The target is a DUF3757 domain-containing protein.

Target sequence: MIKKIVCMCLLAAAGIAQAKADQGCPYPSSIRYVQGYFQATDGQVHWRSSEVGHRDFIDVFIGALFTPGKGQERVDGYLERCIYRTGGGQVVALRYGGSREVDSMSLTGTLHWRLASDAFGQPAYICQDSQPDNCSFTVRHSKP

Starting nanobody, numbered sequentially along its chain: EVQLVESGGGLVQAGGSLRLSCVASGISNRLNMMAWYRQPPGNERDWVATITIIGEASADSVKGRFTVSRDNAKNTLYLQMNSLEPEDTATYYCWDSERNIWGQGTLVTVSS

Co-folded model of the target and the binder:
């Protein structure tokens, strides 16, 4: 009984991987062109582009865009896209997805996210870092 | 919802210039990534240029001749096309990446 309680405490402590599931944009090397789309999969997380008419590869990470849900808040918003340049020079974006519905996303790595304005003067955060995992955020999933 | 309307197409001689406009209307708070595509007669739609709030890029075939820009005050995306060639003849489309919405297109015909 005590042994099982200690294991449950260890699982709760090890919940760092579940409770602090910080994510970043996928590295270019993890992105593949499959059936007309650039895609990356990490467990249950699926990143996918819009359709691209010809085969290419992802050359470099350009940056990431986050839309606040309210005002300029870094919590409870949405990561819109991770943005890349292809070998052919096209700019493409991958969107976060997966089997579980996303309730909201919140920024981490505060020094890497800079406040900017979108085309309509609304707040947006941008991250322009050579390391895509420095553009970090967390995801809150809807309950089943 | 959001509608995109292109304008500025027409007939132009080789070596000439045109500026295409794409006006976004309707309720939108997220126009962070937009692009121009073109469809030559009898061919597939090809990427021309993309603009985001963090930068822009153009296809190699138009690099140095075409420039994409944005006027946030007018909710308008532009494509400045210089040194036009007959192979630039196509219907040009504006695309909102966020909503996967296309405009109706504007025809550009470049004559020699």
């Amino acid at each position: 009984m005590i042994k099982k309680i200690v294991c449950m405490c260890l699982l709760a402590a090890a919940g760092i991987a579940q409770a602090k599931a910080d994510q970043g944009c996928p590295y270019p090397s993890s992105i593949r062109y499959v059936q007309g789309y650039f895609q990356a999969t990490d467990g249950q997380v699926h990143w996918r582009s819009s359709e691209v008419g010809h085969r290419d590869f992802i050359d470099v990470f350009i940056g990431a865009l986050f839309t606040p849900g309210k005002g300029q808040e870094r919590v409870d918003g949405y990561l819109e896209r991770c943005i890349y340049r292809t070998g052919g020079g096209q700019v493409v974006a991958l969107r976060y997805g997966g089997s579980r519905e996303v309730d909201s996303m919140s920024l981490t790595g505060t020094l890497h996210w800079r406040l900017a304005s979108d085309a309509f003067g609304q707040p947006a955060y941008i991250c322009q870092d050579s390391q895509p995992d420095n553009c970090s955020f967390t995801v809150r999933h809807s309950k089943p | 919802e959001v509608q995109l309307v292109e304008s500025g197409g027409g007939l132009v001689q080789a070596g000439g210039s045109l500026r295409l406009s794409c006006v976004a209307s309707g309720i939108s708070n997220r126009l962070n990534m937009m692009a121009w595509y073109r469809q030559p007669p009898g061919n597939e739609r090809d990427w021309v240029a993309t603009i985001t709030i963090i930068g822009e890029a153009s296809a190699d075939s138009v690099k140095g001749r075409f420039t994409v820009s944005r006027d946030n005050a007018k909710n308008t995306l532009y494509l400045q096309m210089n040194s036009l060639e007959p192979e630039d003849t196509a219907t040009y489309y504006c695309w909102d990446s966020e909503r996967n919405i296309w405009g109706q297109g504007t025809l550009v015909t470049v004559s020699s």

All structures here are generated by a model, and the effects on binding are predicted from them rather than measured.

## Trial 1: N29S+R30S

What does N29S+R30S in CDR1 do to the starting nanobody, our first parent? Predicted binding is essentially unchanged, so the parent stays. Binder residue 30 trades contact with target T67 for D118, residue 29 remains peripheral, and binder I54 loses contact with target I62. Neither original side chain seems essential.

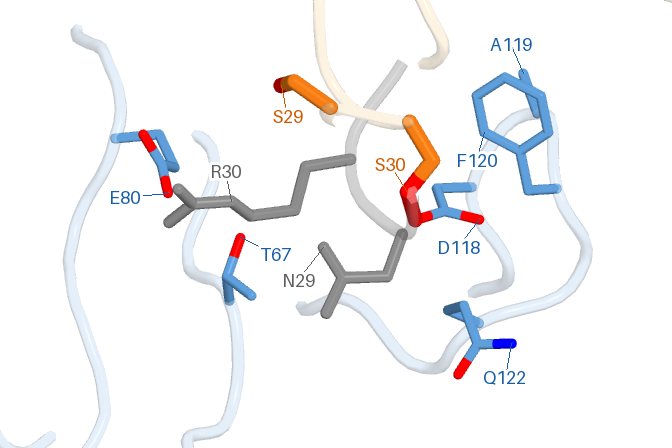
N29S+R30S near target T67, D118 and F120, with old side chains in gray, new ones in orange and target residues in blue. The close-ups each come from a single predicted structure, whose polar contacts are dashed; the text counts only contacts that most of the models share.

## Trial 2: I54F

How does an aromatic ring in CDR2, I54F, fare? It is predicted to improve binding, and this design becomes the parent. Binder I54 lies against target I62, G63, I126 and Q128. F54 keeps these neighbours and adds target A64 and I83, though a backbone hydrogen bond to Q128 disappears. Fuller coverage of these largely nonpolar strand residues probably outweighs that loss.

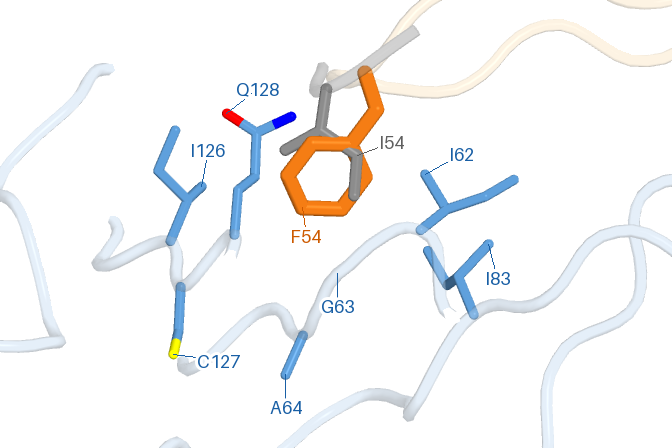
I54F among target I62, G63, A64, I83, I126 and Q128.

## Trial 3: N29D

What happens when N29D turns an amide into an acid? Predicted affinity decreases, and N29 stays. Both side chains only graze target F120, with D29 also brushing Q122. Such faint contacts do not explain the result.

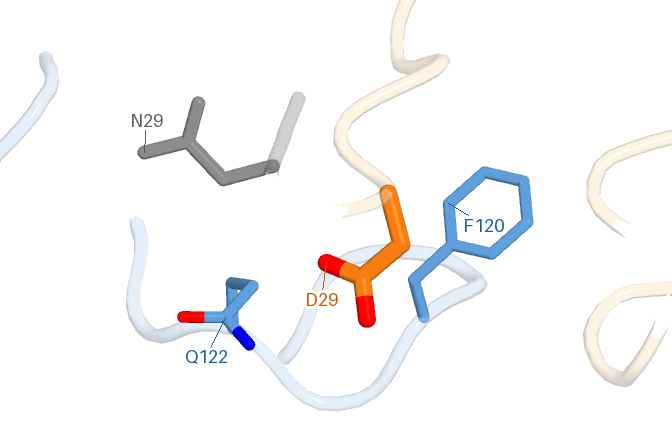
N29D beside target F120 and Q122.

## Trial 4: R30H+M33L

What is the effect of R30H+M33L? The pair is predicted to impair binding and is dropped. In this parent, binder R30 forms a salt bridge with target E80, which H30 merely touches. Binder M33 lies along target V91, V92 and A93, whereas branched L33 meets I83 instead. Either loss could be responsible.

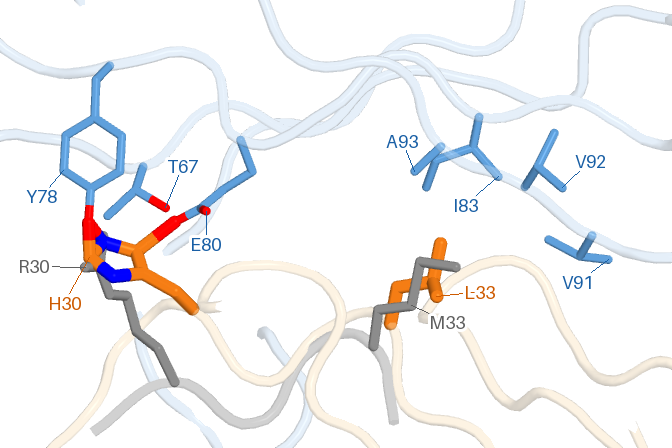
R30H+M33L with target T67, E80, I83 and V91 to A93.

## Trial 5: F54Y

What if F54Y adds a hydroxyl to the ring? Predicted binding is sharply reduced, so F54 stays. The model cannot place this variant reliably, leaving no new contacts to interpret. One possibility is that a polar group is costly to bury near target I62, I83 and I126.

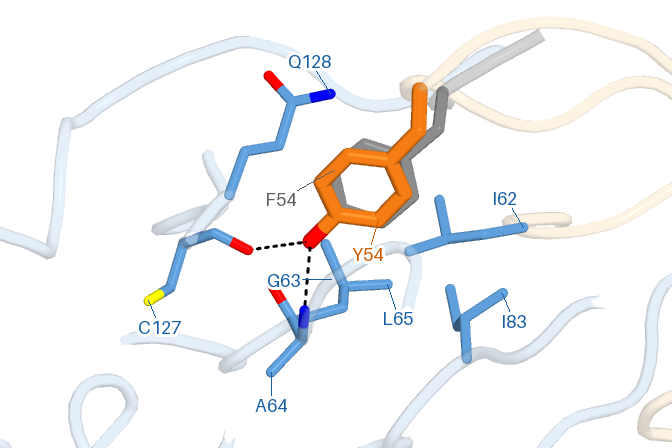
F54Y with target I62, A64, I83 and Q128.

## Trial 6: L31I

Does moving a branch point, as in L31I, matter? Predicted binding is about the same, and the parent keeps L31. Both isomers rest against target F120, offering it a similar nonpolar surface. Binder E98 gains a backbone hydrogen bond to target R81, without evident benefit.

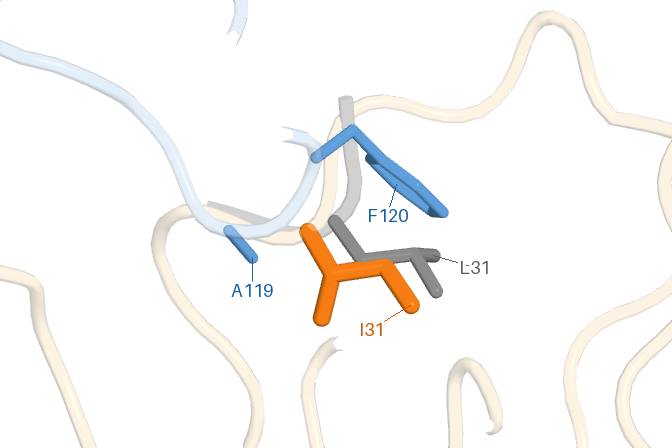
L31I next to target A119 and F120.

## Trial 7: S97T

How does CDR3 respond to the extra methyl group of S97T? The mutation is predicted to diminish binding and is set aside. Binder S97 makes only glancing contact with target R81, and T97 skims both R81 and S50. These contacts offer no clear reason for the decline.

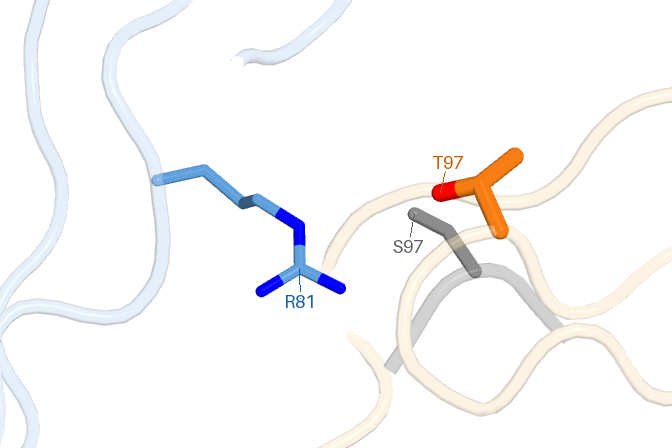
S97T beside target R81.

## Trial 8: F54T

What about a small polar residue in CDR2, with F54T? Predicted affinity decreases steeply, and F54 is retained. No trustworthy arrangement emerges for this variant. Threonine is probably too small and polar to replace a ring that spans target I62, A64, I83 and I126.

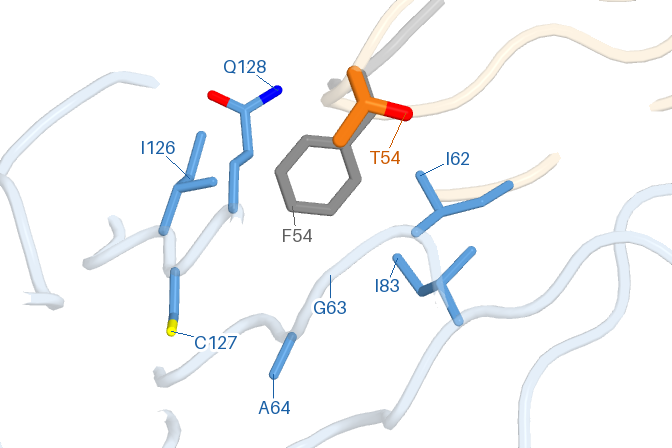
F54T among target I62, A64, I83 and I126.

## Trial 9: R30S+E98K

What follows when R30S+E98K removes one charge and reverses another? Predicted binding is improved, and both mutations enter the parent. Binder E98 sits close to target E80, like charge against like charge. K98 forms a salt bridge there, with backbone hydrogen bonds to target R81 and R95.

Meanwhile, binder S30 gives up the arginine's contacts with target T67 and E80, and binder L31 and N72 lose, respectively, a contact with target F120 and a hydrogen bond to A119. Turning repulsion into attraction plausibly pays for this, though the trial does not separate the mutations.

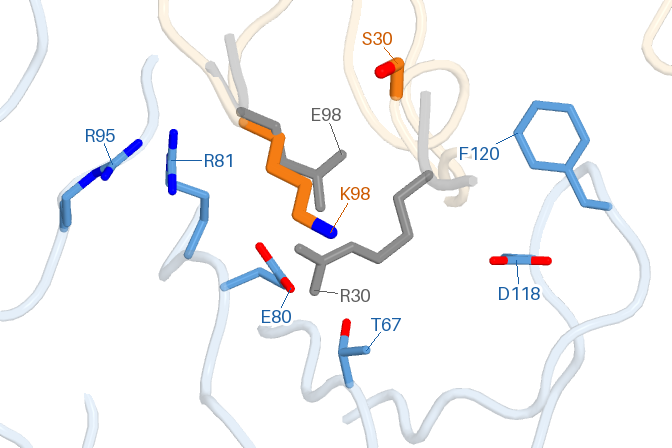
R30S+E98K with target T67, E80, R81 and R95.

## Trial 10: F54W

How does the larger ring system of F54W do? It is predicted to impair binding severely, so the parent stands. Binder W54 reaches target L65 and hydrogen-bonds to Q128, but loses I126. The indole may be too bulky to sit as phenylalanine does, a reminder that new contacts need not mean a better fit.

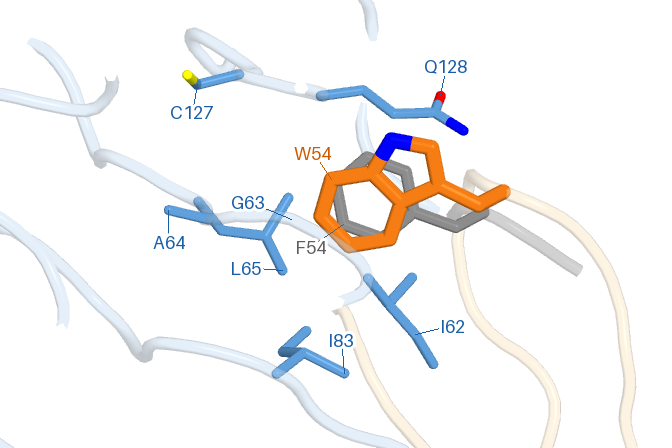
F54W with target I62, L65, I83 and Q128.

## Trial 11: S97E

What does an acid in CDR3, S97E, bring about? Predicted affinity increases, and E97 is carried forward. In this parent, binder S97 hydrogen-bonds to target R81. The longer glutamate lies against target R81 and A93 and forms a salt bridge with the arginine. Binder E97 and K98 now complement target R81 and E80, a likely source of the gain.

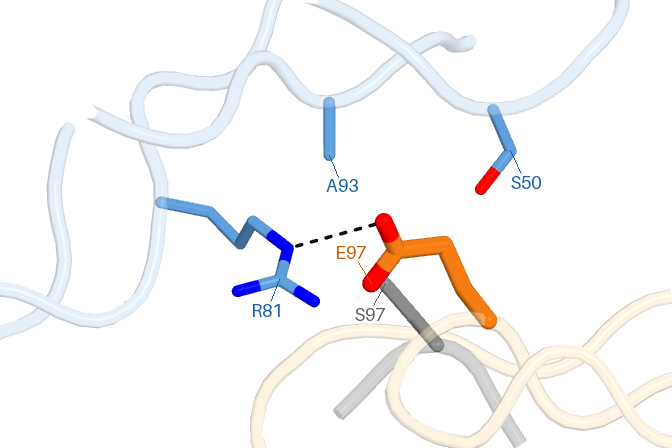
S97E near target S50, R81 and A93.

## Trial 12: F54Y

How does F54Y behave in the current parent? Predicted binding is reduced, and F54 stays. This time the tyrosine can be placed, hydrogen-bonding to the backbone of target A64 and C127 while losing its packing against A64. Those bonds apparently fail to repay the cost of accommodating the hydroxyl.

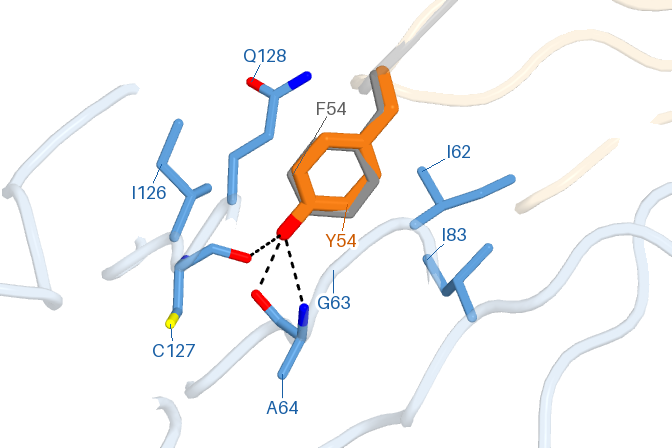
F54Y with target A64, I83, I126 and C127.

## Trial 13: L31F+I53V

What if L31F+I53V enlarges one nonpolar side chain and trims another? Together they are predicted to boost binding, giving a new parent. Binder L31 touches only target D118, while F31 also reaches L65, A116, S117 and A124. Binder V53 keeps the isoleucine's contact with target I126.

Elsewhere, binder S30 meets target D118 and binder F54 adds target C127, while binder N72 leaves target A119. The broad footprint of F31 is an appealing explanation, but neither mutation is tested alone.

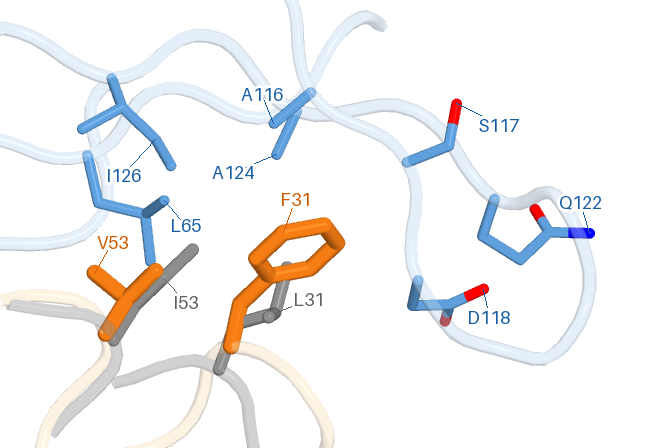
L31F+I53V with target L65, A116 to D118, A124 and I126.

## Trial 14: A57Y

What comes of adding a ring with A57Y? Predicted binding is effectively unchanged, and A57 remains. The alanine just brushes target G89 and V91, whereas tyrosine settles against I62, R85 and V91. The contacts do not reveal why this extra surface earns nothing.

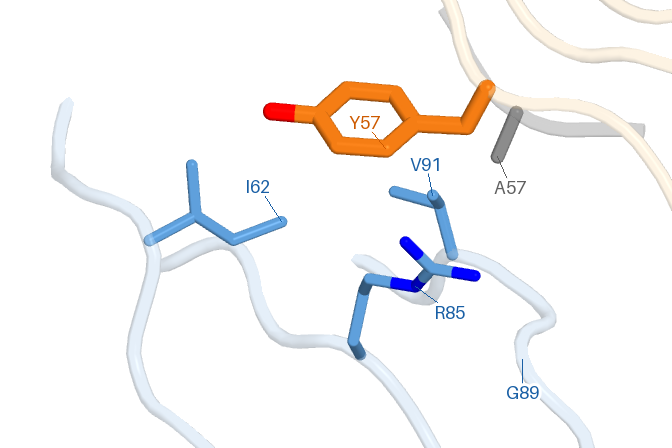
A57Y near target I62, R85, G89 and V91.

## Trial 15: E56I

Does swapping an acid for a hydrocarbon, E56I, make a difference? Predicted affinity holds about level, so the parent is kept. Binder E56 has no consistent partner and I56 scarcely reaches target R85, suggesting that there is little here for either to engage.

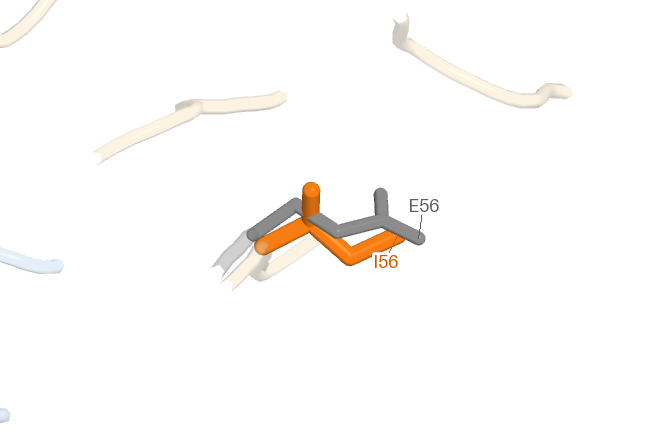
E56I, with no target residue close enough to be drawn.

## Trial 16: E56D

And what of shortening that acid with E56D? This leaves predicted binding much as it was, and E56 stays. Neither acid makes lasting contact with the target, which fits a tolerant position outside the main interface.

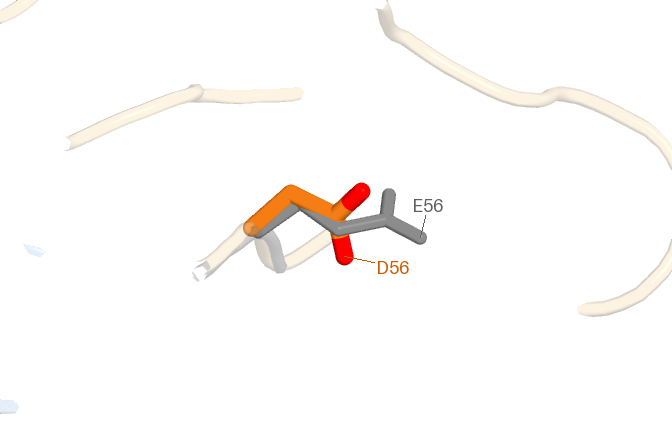
E56D, with no target residue near enough to show.

## Trial 17: E97D

How does the same shortening play out in CDR3, with E97D? Predicted binding is practically unchanged, and the parent keeps E97. Binder D97 loses the glutamate's packing against target R81 but preserves the salt bridge. Charge seems to matter more than length here.

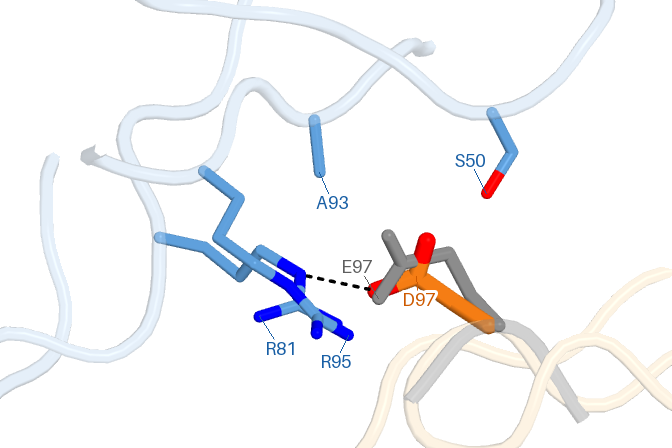
E97D with target S50, R81, A93 and R95.

## Trial 18: S30R

What happens when S30R restores the original arginine? Predicted affinity hardly moves, so S30 is retained. Binder R30 keeps the contact with target D118 and adds a hydrogen bond to the backbone of S117. Binder K98 loses its salt bridge with target E80 but gains a backbone hydrogen bond to R95.

This indifference at position 30 points to E98K as the useful mutation in trial 9, perhaps more through removing repulsion than through any one salt bridge.

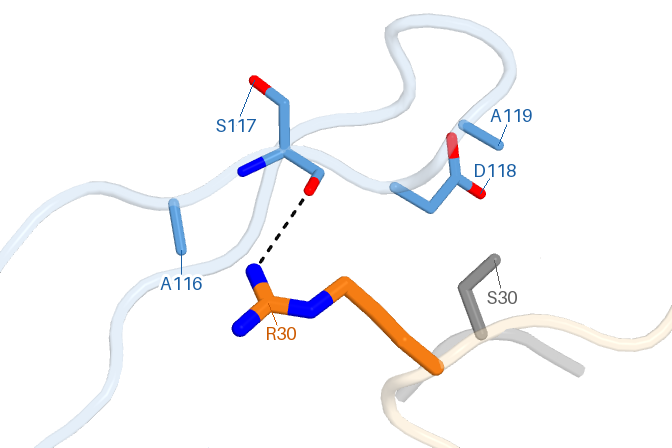
S30R beside target A116, S117, D118 and A119.

## What the predictions favor

The best design comes from trial 13 and carries R30S+L31F+I53V+I54F+S97E+E98K. Its predicted binding is greatly improved over the start, and its interface is modelled with confidence.

Final sequence: EVQLVESGGGLVQAGGSLRLSCVASGISNSFNMMAWYRQPPGNERDWVATITVFGEASADSVKGRFTVSRDNAKNTLYLQMNSLEPEDTATYYCWDEKRNIWGQGTLVTVSS

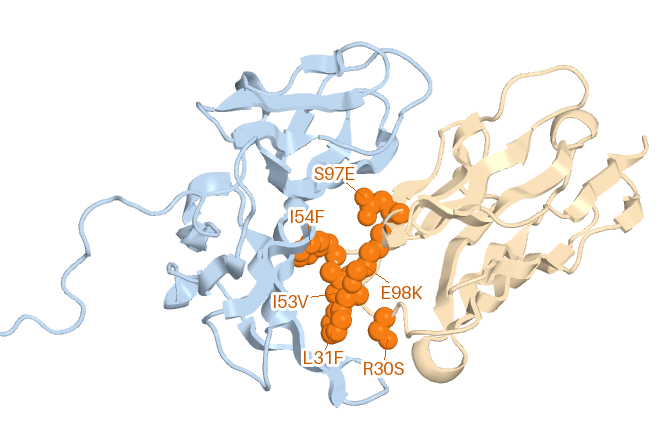
The whole final complex, with the target in pale blue, the binder in pale orange and side chains that differ from the start as orange spheres.

The predictions favor nonpolar side chains fitted to the target's strands. Phenylalanine is the clear choice at binder position 54, covering target I62 to A64, I83 and I126 to Q128. Binder F31, favored together with V53, extends the coverage to target L65, A116 to D118 and A124. Along target G89 to A93, binder M33, W47 and T50 supply further packing, and binder Y37 hydrogen-bonds to target Q90.

In CDR3, the predictions favor complementary charges: either acid at binder position 97 for target R81, and lysine rather than glutamate at 98 near target E80. Binder positions 56 and 57 tolerate the replacements tried, and 30 accepts serine or arginine. The changes predicted to impair binding, and so best avoided, are tyrosine, tryptophan or threonine at 54, along with N29D, S97T and the pair R30H+M33L.